The target is a GYD family protein.

Target sequence: MTTYIVLLNYTQQGMQKIKESPARLDAAKKAFKAMGAELKEWYLVRGQYDAIVIAEAPNDKIAAKLALSIGAKGDIRTETLRAFTEDEYREIIAGVKVEIL

Starting nanobody, numbered sequentially along the chain: QVQLQESGGGLVQPGGSLRLSCAASGLDLIPIAMSWYRQAPGKERELVATTIAFYDITQYADSVKGRFTISRDNAKNTVSLQMNSLKPEDTAVYYCNLEGIGGGGPYDYWGQGTQVTVSS

This is the structural model for those sequences.
Amino acid sequence: MTTYIVLLNYTQQGMQKIKESPARLDAAKKAFKAMGAELKEWYLVRGQYDAIVIAEAPNDKIAAKLALSIGAKGDIRTETLRAFTEDEYREIIAGVKVEIL
Amino acid sequence: QVQLQESGGGLVQPGGSLRLSCAASGLDLIPIAMSWYRQAPGKERELVATTIAFYDITQYADSVKGRFTISRDNAKNTVSLQMNSLKPEDTAVYYCNLEGIGGGGPYDYWGQGTQVTVSS
């Protein structure tokens, strides 16, 4: 399972239908589960983005398919970050060799 | 009051086809998913097919892939199950399920079921 951070904005169309957003989120959670993925956390935020999602998927192809399937309706636009957990980060750093003279 | 009414069940020979239909009425919620389940005598109810609202994503049980097709008509709040190449093992009561969200939170509704019998 790979971790993703998804940065999300509502489009103009999505804002016009904002009352549907919670139902669309619940449907998205089911879509993730149907593809062996999980939408783990959702935050409505204020700033450059409108929401942040923490998700897991088996691989990048499944993550891409979910992002395209959900985004194709035109209500949101996303940027996806492939994230490393703290444990993964520690393993990566441990594998970096630095010569000290 | 939300009600689900299944139709289209019946007796069919092996290799035959049936089309089940489920009409939802009294909706005051936003549908999230519509599904077909089945239960054979002495067995646990099992998921057959799901269609997820908004995203055109469907899921099928392995035992029915390639033979069954779920579809929905959002204008009529109807879900259908096209069942082809039917086998005796498909004999069961088929139930329509709707999951949705409304003013009081999430809801889960079931139809009364329709019998499908596949035999010579």
């Amino acid at each position: 399972m790979t971790t993703y951070i998804v940065l999300l904005n509502y489009t103009q169309q999505g804002m016009q239908k904002i009352k549907e957003s919670p139902a669309r989120l619940d449907a998205a959670k089911k879509a993730f589960k149907a593809m062996g993925a999980e939408l783990k956390e959702w935050y409505l935020v204020r700033g450059q983005y409108d929401a942040i999602v923490i998700a897991e998927a088996p691989n990048d192809k499944i993550a891409a398919k979910l992002a395209l399937s959900i985004g194709a309706k035109g209500d949101i636009r996303t940027e996806t970050l492939r994230a490393f957990t703290e444990d993964e980060y520690r393993e990566i750093i441990a594998g970096v060799k630095v010569e000290i003279l | 009051q939300v009600q689900l009414q299944e139709s289209g069940g019946g007796l069919v020979q092996p290799g035959g086809s049936l089309r089940l239909s489920c009409a939802a009425s009294g909706l005051d919620l936003i549908p999230i998913a519509m599904s077909w389940y089945r239960q054979a005598p002495g067995k646990e109810r099992e998921l057959v097919a799901t269609t997820i609202a908004f995203y055109d994503i469907t899921q099928y049980a392995d035992s029915v892939k390639g033979r069954f097709t779920i579809s929905r008509d959002n204008a009529k709040n109807t879900v259908s199950l096209q069942m082809n190449s039917l086998k005796p093992e498909d004999t069961a009561v088929y139930y329509c399920n709707l999951e949705g969200i409304g003013g009081g939170g999430p809801y889960d509704y079931w139809g009364q079921g329709t019998q499908v019998t596949v035999s010579s």

All structures here are predicted, and every outcome is computed from them rather than measured.

## Mutant 1

The nanobody takes three changes: Y to F at position 55, D to G at 56 and E to Q at 99. The mutant ranks far lower than its parent, the starting design, and has no reliable pose. In the parent, Y55 hydrogen-bonds to the backbone of target R24, while D56 and E99 form salt bridges with target K73 and K30. Removing the hydroxyl and both charges together may cost too much polar anchoring.

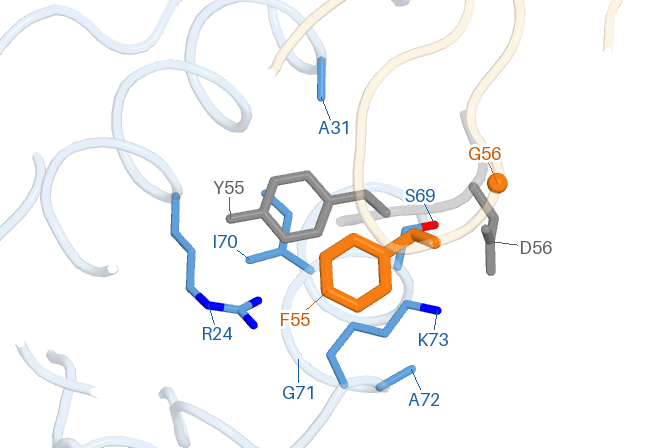
Y55F and D56G are overlaid on the parent's pose near target R24, I70 and K73, with old side chains gray, new ones orange and target residues blue. The close-ups each come from a single predicted structure, whose polar contacts are dashed; the text counts only contacts that most of the models share.

## Mutant 2

The changes are I to L at position 32, A to M at 33 and E to Q at 99. Predicted affinity falls sharply, and the binder cannot be placed with confidence. All three original residues meet target K30, and I32 also rests on target D26 and A27. Reshaping the packing around this lysine while neutralizing its partner plausibly disrupts the patch.

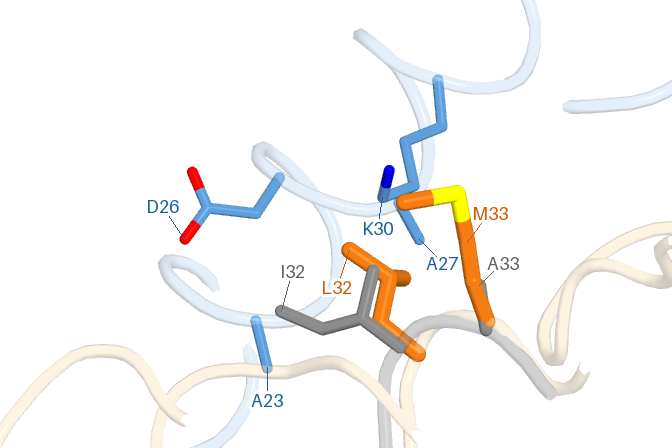
I32L and A33M are superposed on the parent's pose beside target D26, A27 and K30.

## Mutant 3

Here I goes to V at positions 30 and 32, and F to L at 54. The modelled interaction gets much weaker, with no dependable complex. The parent's three side chains lie along a target helix, from E20 to K30. Each replacement is still hydrophobic but smaller, so their combined reach may fall short.

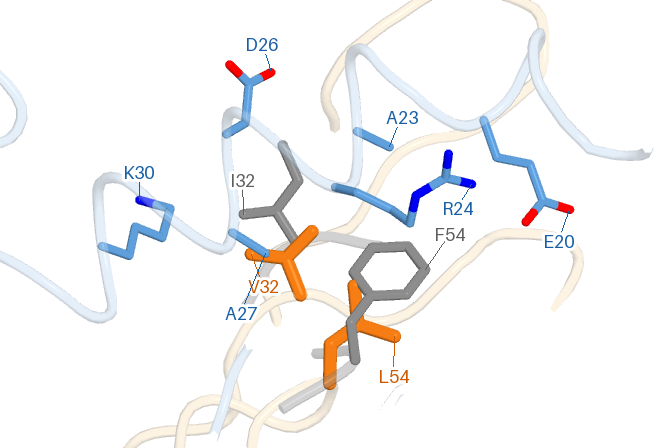
F54L and I32V are shown with target A23, R24, D26, A27 and K30.

## Mutant 4

Changing F to I at position 54, I to F at 57 and E to D at 99 is expected to reduce affinity greatly. No convincing pose emerges. In the parent, F54 covers target A23, R24 and A27, and I57 sits on target A31. A ring at 57 might crowd that spot, and the shorter aspartate might struggle to reach target K30.

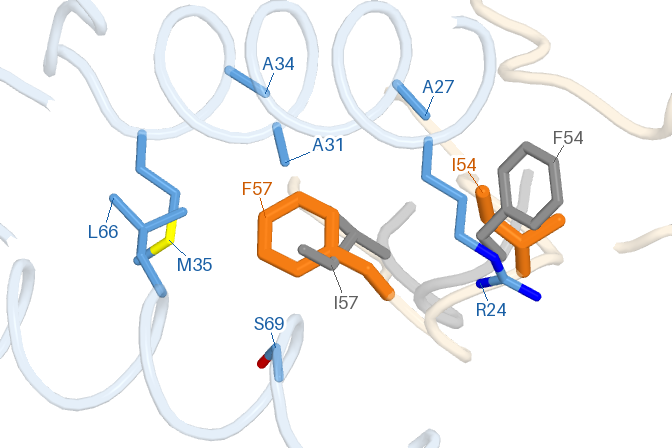
F54I and I57F appear near target R24, A27, A31 and A34.

## Mutant 5

This mutant has A to R at position 33, F to L at 54 and I to V at 57. It ranks far below the parent, and its placement is uncertain. Binder A33 normally lies against target K30, so arginine would bring bulk and positive charge next to a lysine. Trimming the hydrophobic side chains at 54 and 57 could add to the loss.

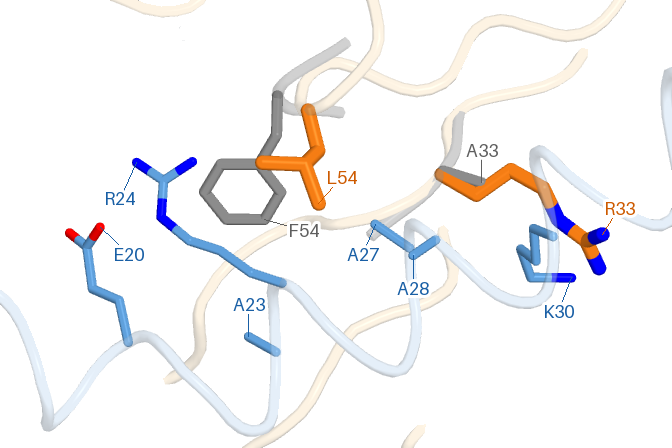
F54L and A33R are laid over the parent's pose near target R24, A27 and K30.

## Mutant 6

Three neighbours change in CDR2: A to L at position 53, F to D at 54 and Y to P at 55. Predicted affinity drops steeply, leaving no trustworthy pose. The parent's A53 only grazes target A27, but its two aromatic neighbours cover that alanine, and Y55 extends to target A28 and I70. Aspartate is a poor match for such a nonpolar surface, and proline may distort the loop.

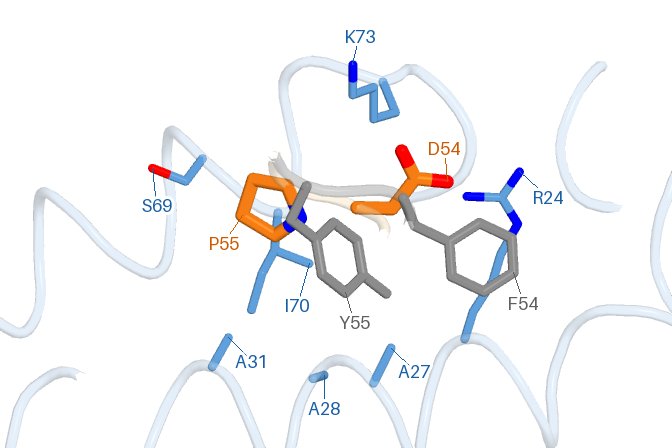
Y55P and F54D are overlaid on the parent's pose by target R24, A27, A28 and I70.

## Mutant 7

With I to L at position 30, A to D at 33 and I to V at 57, the modelled interaction becomes far weaker. The binder finds no well-defined position. The original residues touch target E20 and A23, K30, and A31, respectively. Aspartate might seem a good partner for K30, but binder E99 already pairs with it, and a second acid may be hard to accommodate.

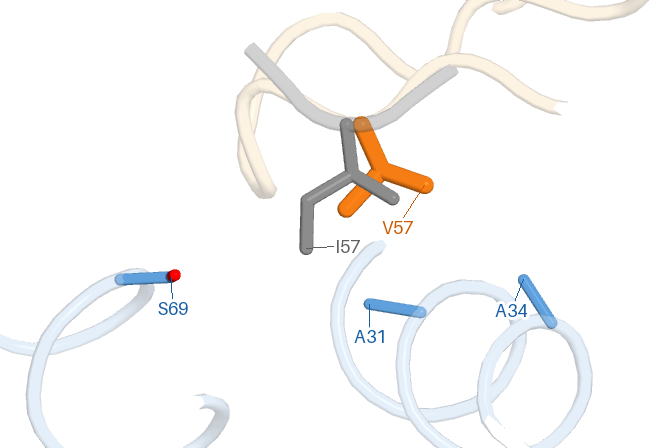
I57V is superposed on the parent's pose near target A31, A34 and S69.

## Mutant 8

The changes are F to G at position 54 and Y to F at 55. The mutant ranks lower. Glycine gives up the packing on target A23, R24 and A27 and merely brushes target K73, whose salt bridge with binder D56 disappears. F55 lacks the hydrogen bond to target R24, though it keeps A27, A28 and I70 and adds A31 and S69. Binder I57 also reaches target M35. The gains apparently do not cover the losses in this setting.

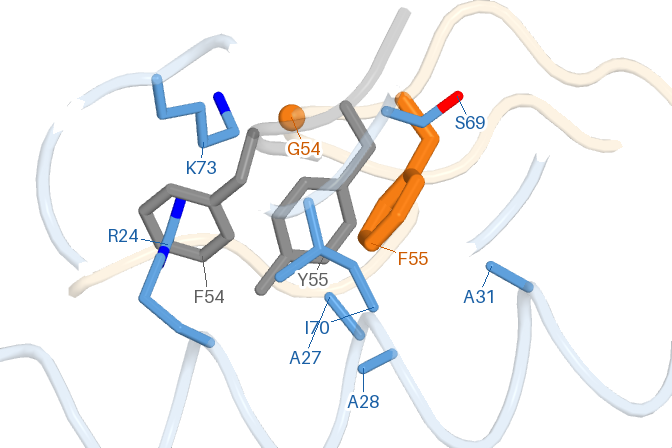
Y55F and F54G are shown among target R24, A27, A28, I70 and K73.

## Mutant 9

Pairing F to G at position 54 with G to R at 102 is expected to reduce affinity severely. The pose is unreliable. The parent's F54 packs against the target helix, whereas G102 in CDR3 makes no lasting contact. Perhaps the ring is lost here with nothing to compensate. The starting design remains the parent.

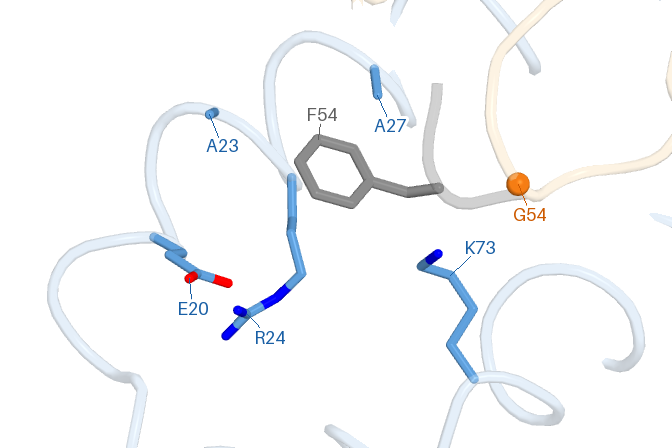
F54G is shown beside target A23, R24 and A27.

## Mutant 10

Now I goes to Y at position 30, P to I at 31 and Y to F at 55. Predicted affinity rises, and all three changes pass into the new parent. Y30 lies on target E20 and A23, as isoleucine did, and position 31 still has no stable contact. F55 trades the hydrogen bond for packing against target R24 and retains A27, A28 and I70, while binder I57 leaves target A31.

The hydroxyl at 55 is therefore dispensable here. The contacts do not clearly explain the gain, although a broader side chain at 30 or a freer backbone at 31 could help CDR1 settle.

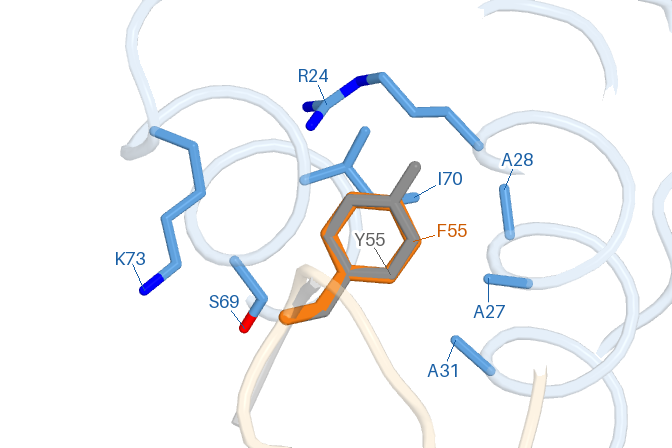
Y55F is shown with target R24, A27, A28 and I70.

## Mutant 11

This mutant carries I to V at position 32, F to W at 55 and E to P at 99. It ranks far lower than the new parent and yields no credible pose. Valine shortens a side chain that spans target A23, D26, A27 and K30, and proline cannot keep the salt bridge to K30. Tryptophan may also be too large for the space between target A28 and I70.

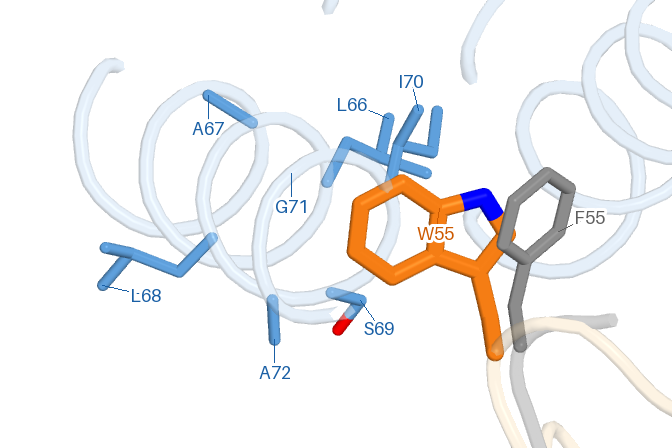
F55W is laid over the parent's pose near target L66, S69 and I70.

## Mutant 12

The changes are I to R at position 52, F to I at 55 and Q to Y at 59. The modelled interaction weakens drastically, and the binder's position is unresolved. The parent's I52 packs against target A27, K30 and A31, an unpromising place for a positive charge. Isoleucine at 55 lacks the ring's flat face, and tyrosine adds bulk where Q59 meets target A34. Any of these could contribute.

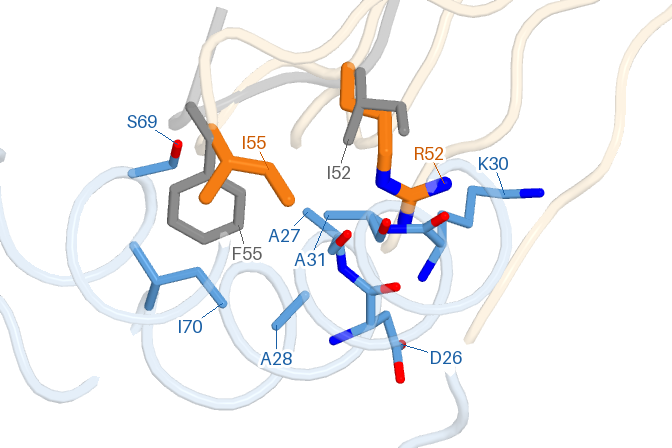
F55I and I52R are overlaid on the parent's pose near target A27, K30, A31 and I70.

## Mutant 13

In CDR3, I goes to D at position 101 and P to K at 106. The mutant ranks higher and becomes the parent. I101 rested on target A23, while D101 sits close to target D26, a pairing of like charges. However, K106 now lies against D26, where proline had no persistent contact, and its positive charge may offset the repulsion. Binder Y30 also gains target K19, and I57 regains target A31.

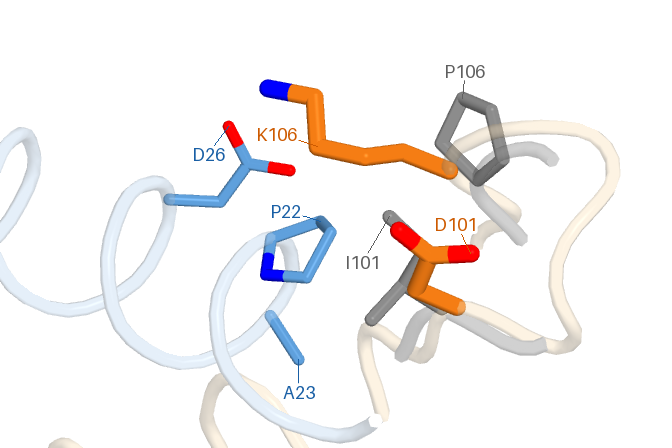
I101D and P106K appear beside target P22, A23 and D26.

## Mutant 14

The changes are F to G at position 54, G to R at 102 and G to D at 103. They are expected to enhance affinity, and all are carried forward. D103 forms a new salt bridge with target K19, while R102, like the glycine before it, has no steady partner. G54 surrenders the ring's packing and only skims target R24, but the backbones of binder I31 and A53 now hydrogen-bond to that arginine. Binder F55 loses target R24 and gains A31, and the bridge from binder D56 to target K73 is lost.

Removing the ring may let R24 meet the binder's backbone. Yet mutant 9 shares two of these changes and ranks far below its own parent, so the benefit probably depends on D103, the changes inherited since then, or both.

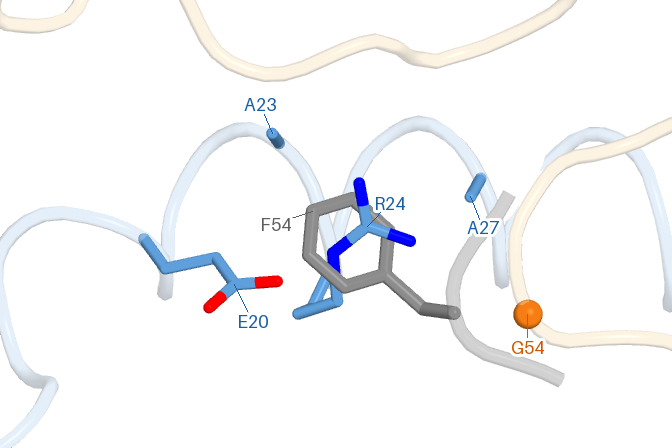
F54G is shown with target E20, A23, R24 and A27.

## Mutant 15

With Y to W at position 30, F to M at 55 and G to A at 104, predicted affinity falls. W30 keeps target E20 and A23 but loses K19, and the salt bridge from binder D103 to K19 also goes. M55 holds most of the ring's contacts but misses target S69, and binder I57 leaves target M35. A104 settles on target P22, which glycine hardly reached, and binder I52 and E99 add packing on target A31 and K30. These additions seem insufficient to repay the losses, notably around K19.

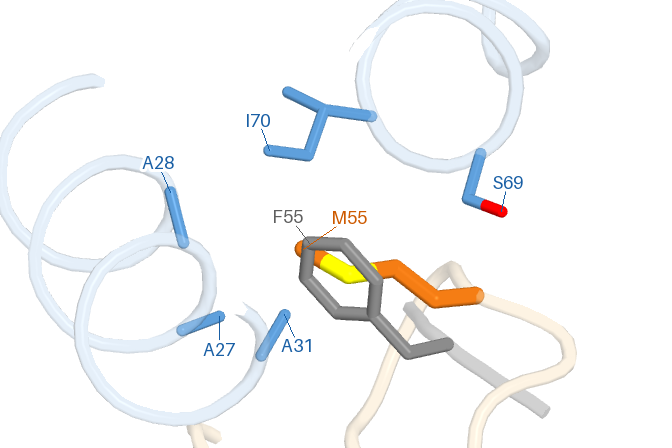
F55M is shown among target A27, A28, A31, S69 and I70.

## Mutant 16

Here I goes to M at position 32, A to S at 53 and F to V at 55. The mutant ranks far lower, without a dependable pose. Valine is probably too short to span target A27, A28, A31, S69 and I70 as F55 does. Methionine replaces a branched contact with the helix by a flexible one. Serine could in principle keep A53's backbone bond to target R24, so its role is unclear.

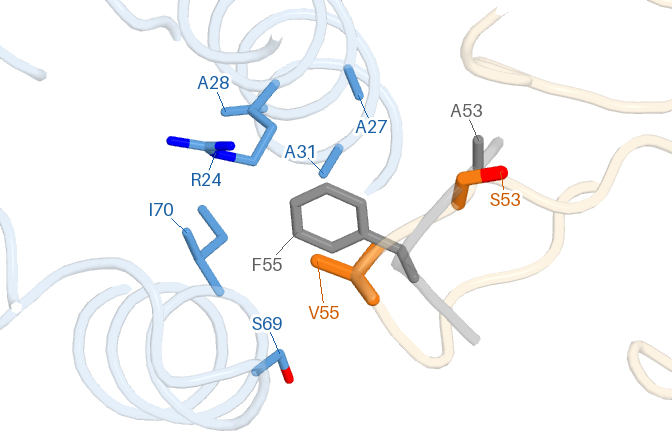
F55V and A53S appear near target R24, A27, A28 and I70.

## What the target wants

The best design is mutant 14, which ranks far higher than the start and has a confidently predicted interface.

Final sequence: QVQLQESGGGLVQPGGSLRLSCAASGLDLYIIAMSWYRQAPGKERELVATTIAGFDITQYADSVKGRFTISRDNAKNTVSLQMNSLKPEDTAVYYCNLEGDRDGGKYDYWGQGTQVTVSS

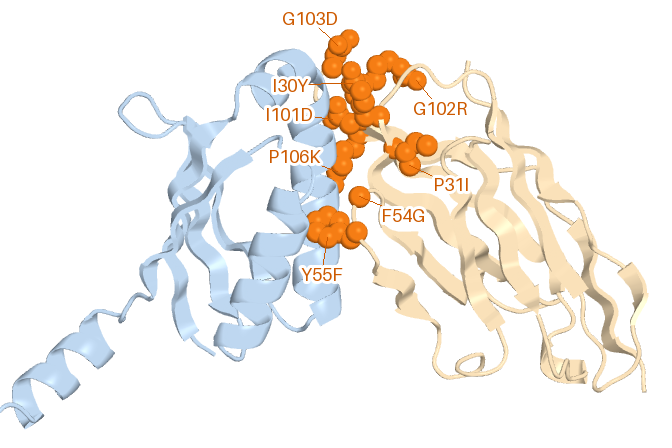
The whole final complex shows the target in pale blue, the binder in pale orange and side chains that differ from the start as orange spheres.

The predictions favor hydrophobic cover for the target's alanine-rich helix. Binder I32 and I52 lie over target A27 and K30, a small A33 sits against K30, and I57 covers target A31 and M35. Position 55 appears to need a phenylalanine or tyrosine ring reaching from target A27 and A28 to I70. Binder Y30 and Q59 cover the ends, at target K19 to A23 and at A34.

Around this core, the models favor acids at 99 and 103, with E99 paired to target K30 and D103 to target K19. Target R24 is met by the binder's backbone at 31 and 53, with glycine at 54 favored only in the later context. D101 is tolerated near target D26, having arrived with K106.

The predictions argue against removing the charge at 99, reshaping I32, putting bulk or charge at 33 or 52, and using an aliphatic residue, proline or tryptophan at 55. Every mutant combines changes, so these warnings are inferences from combinations, and none isolates a single residue's effect.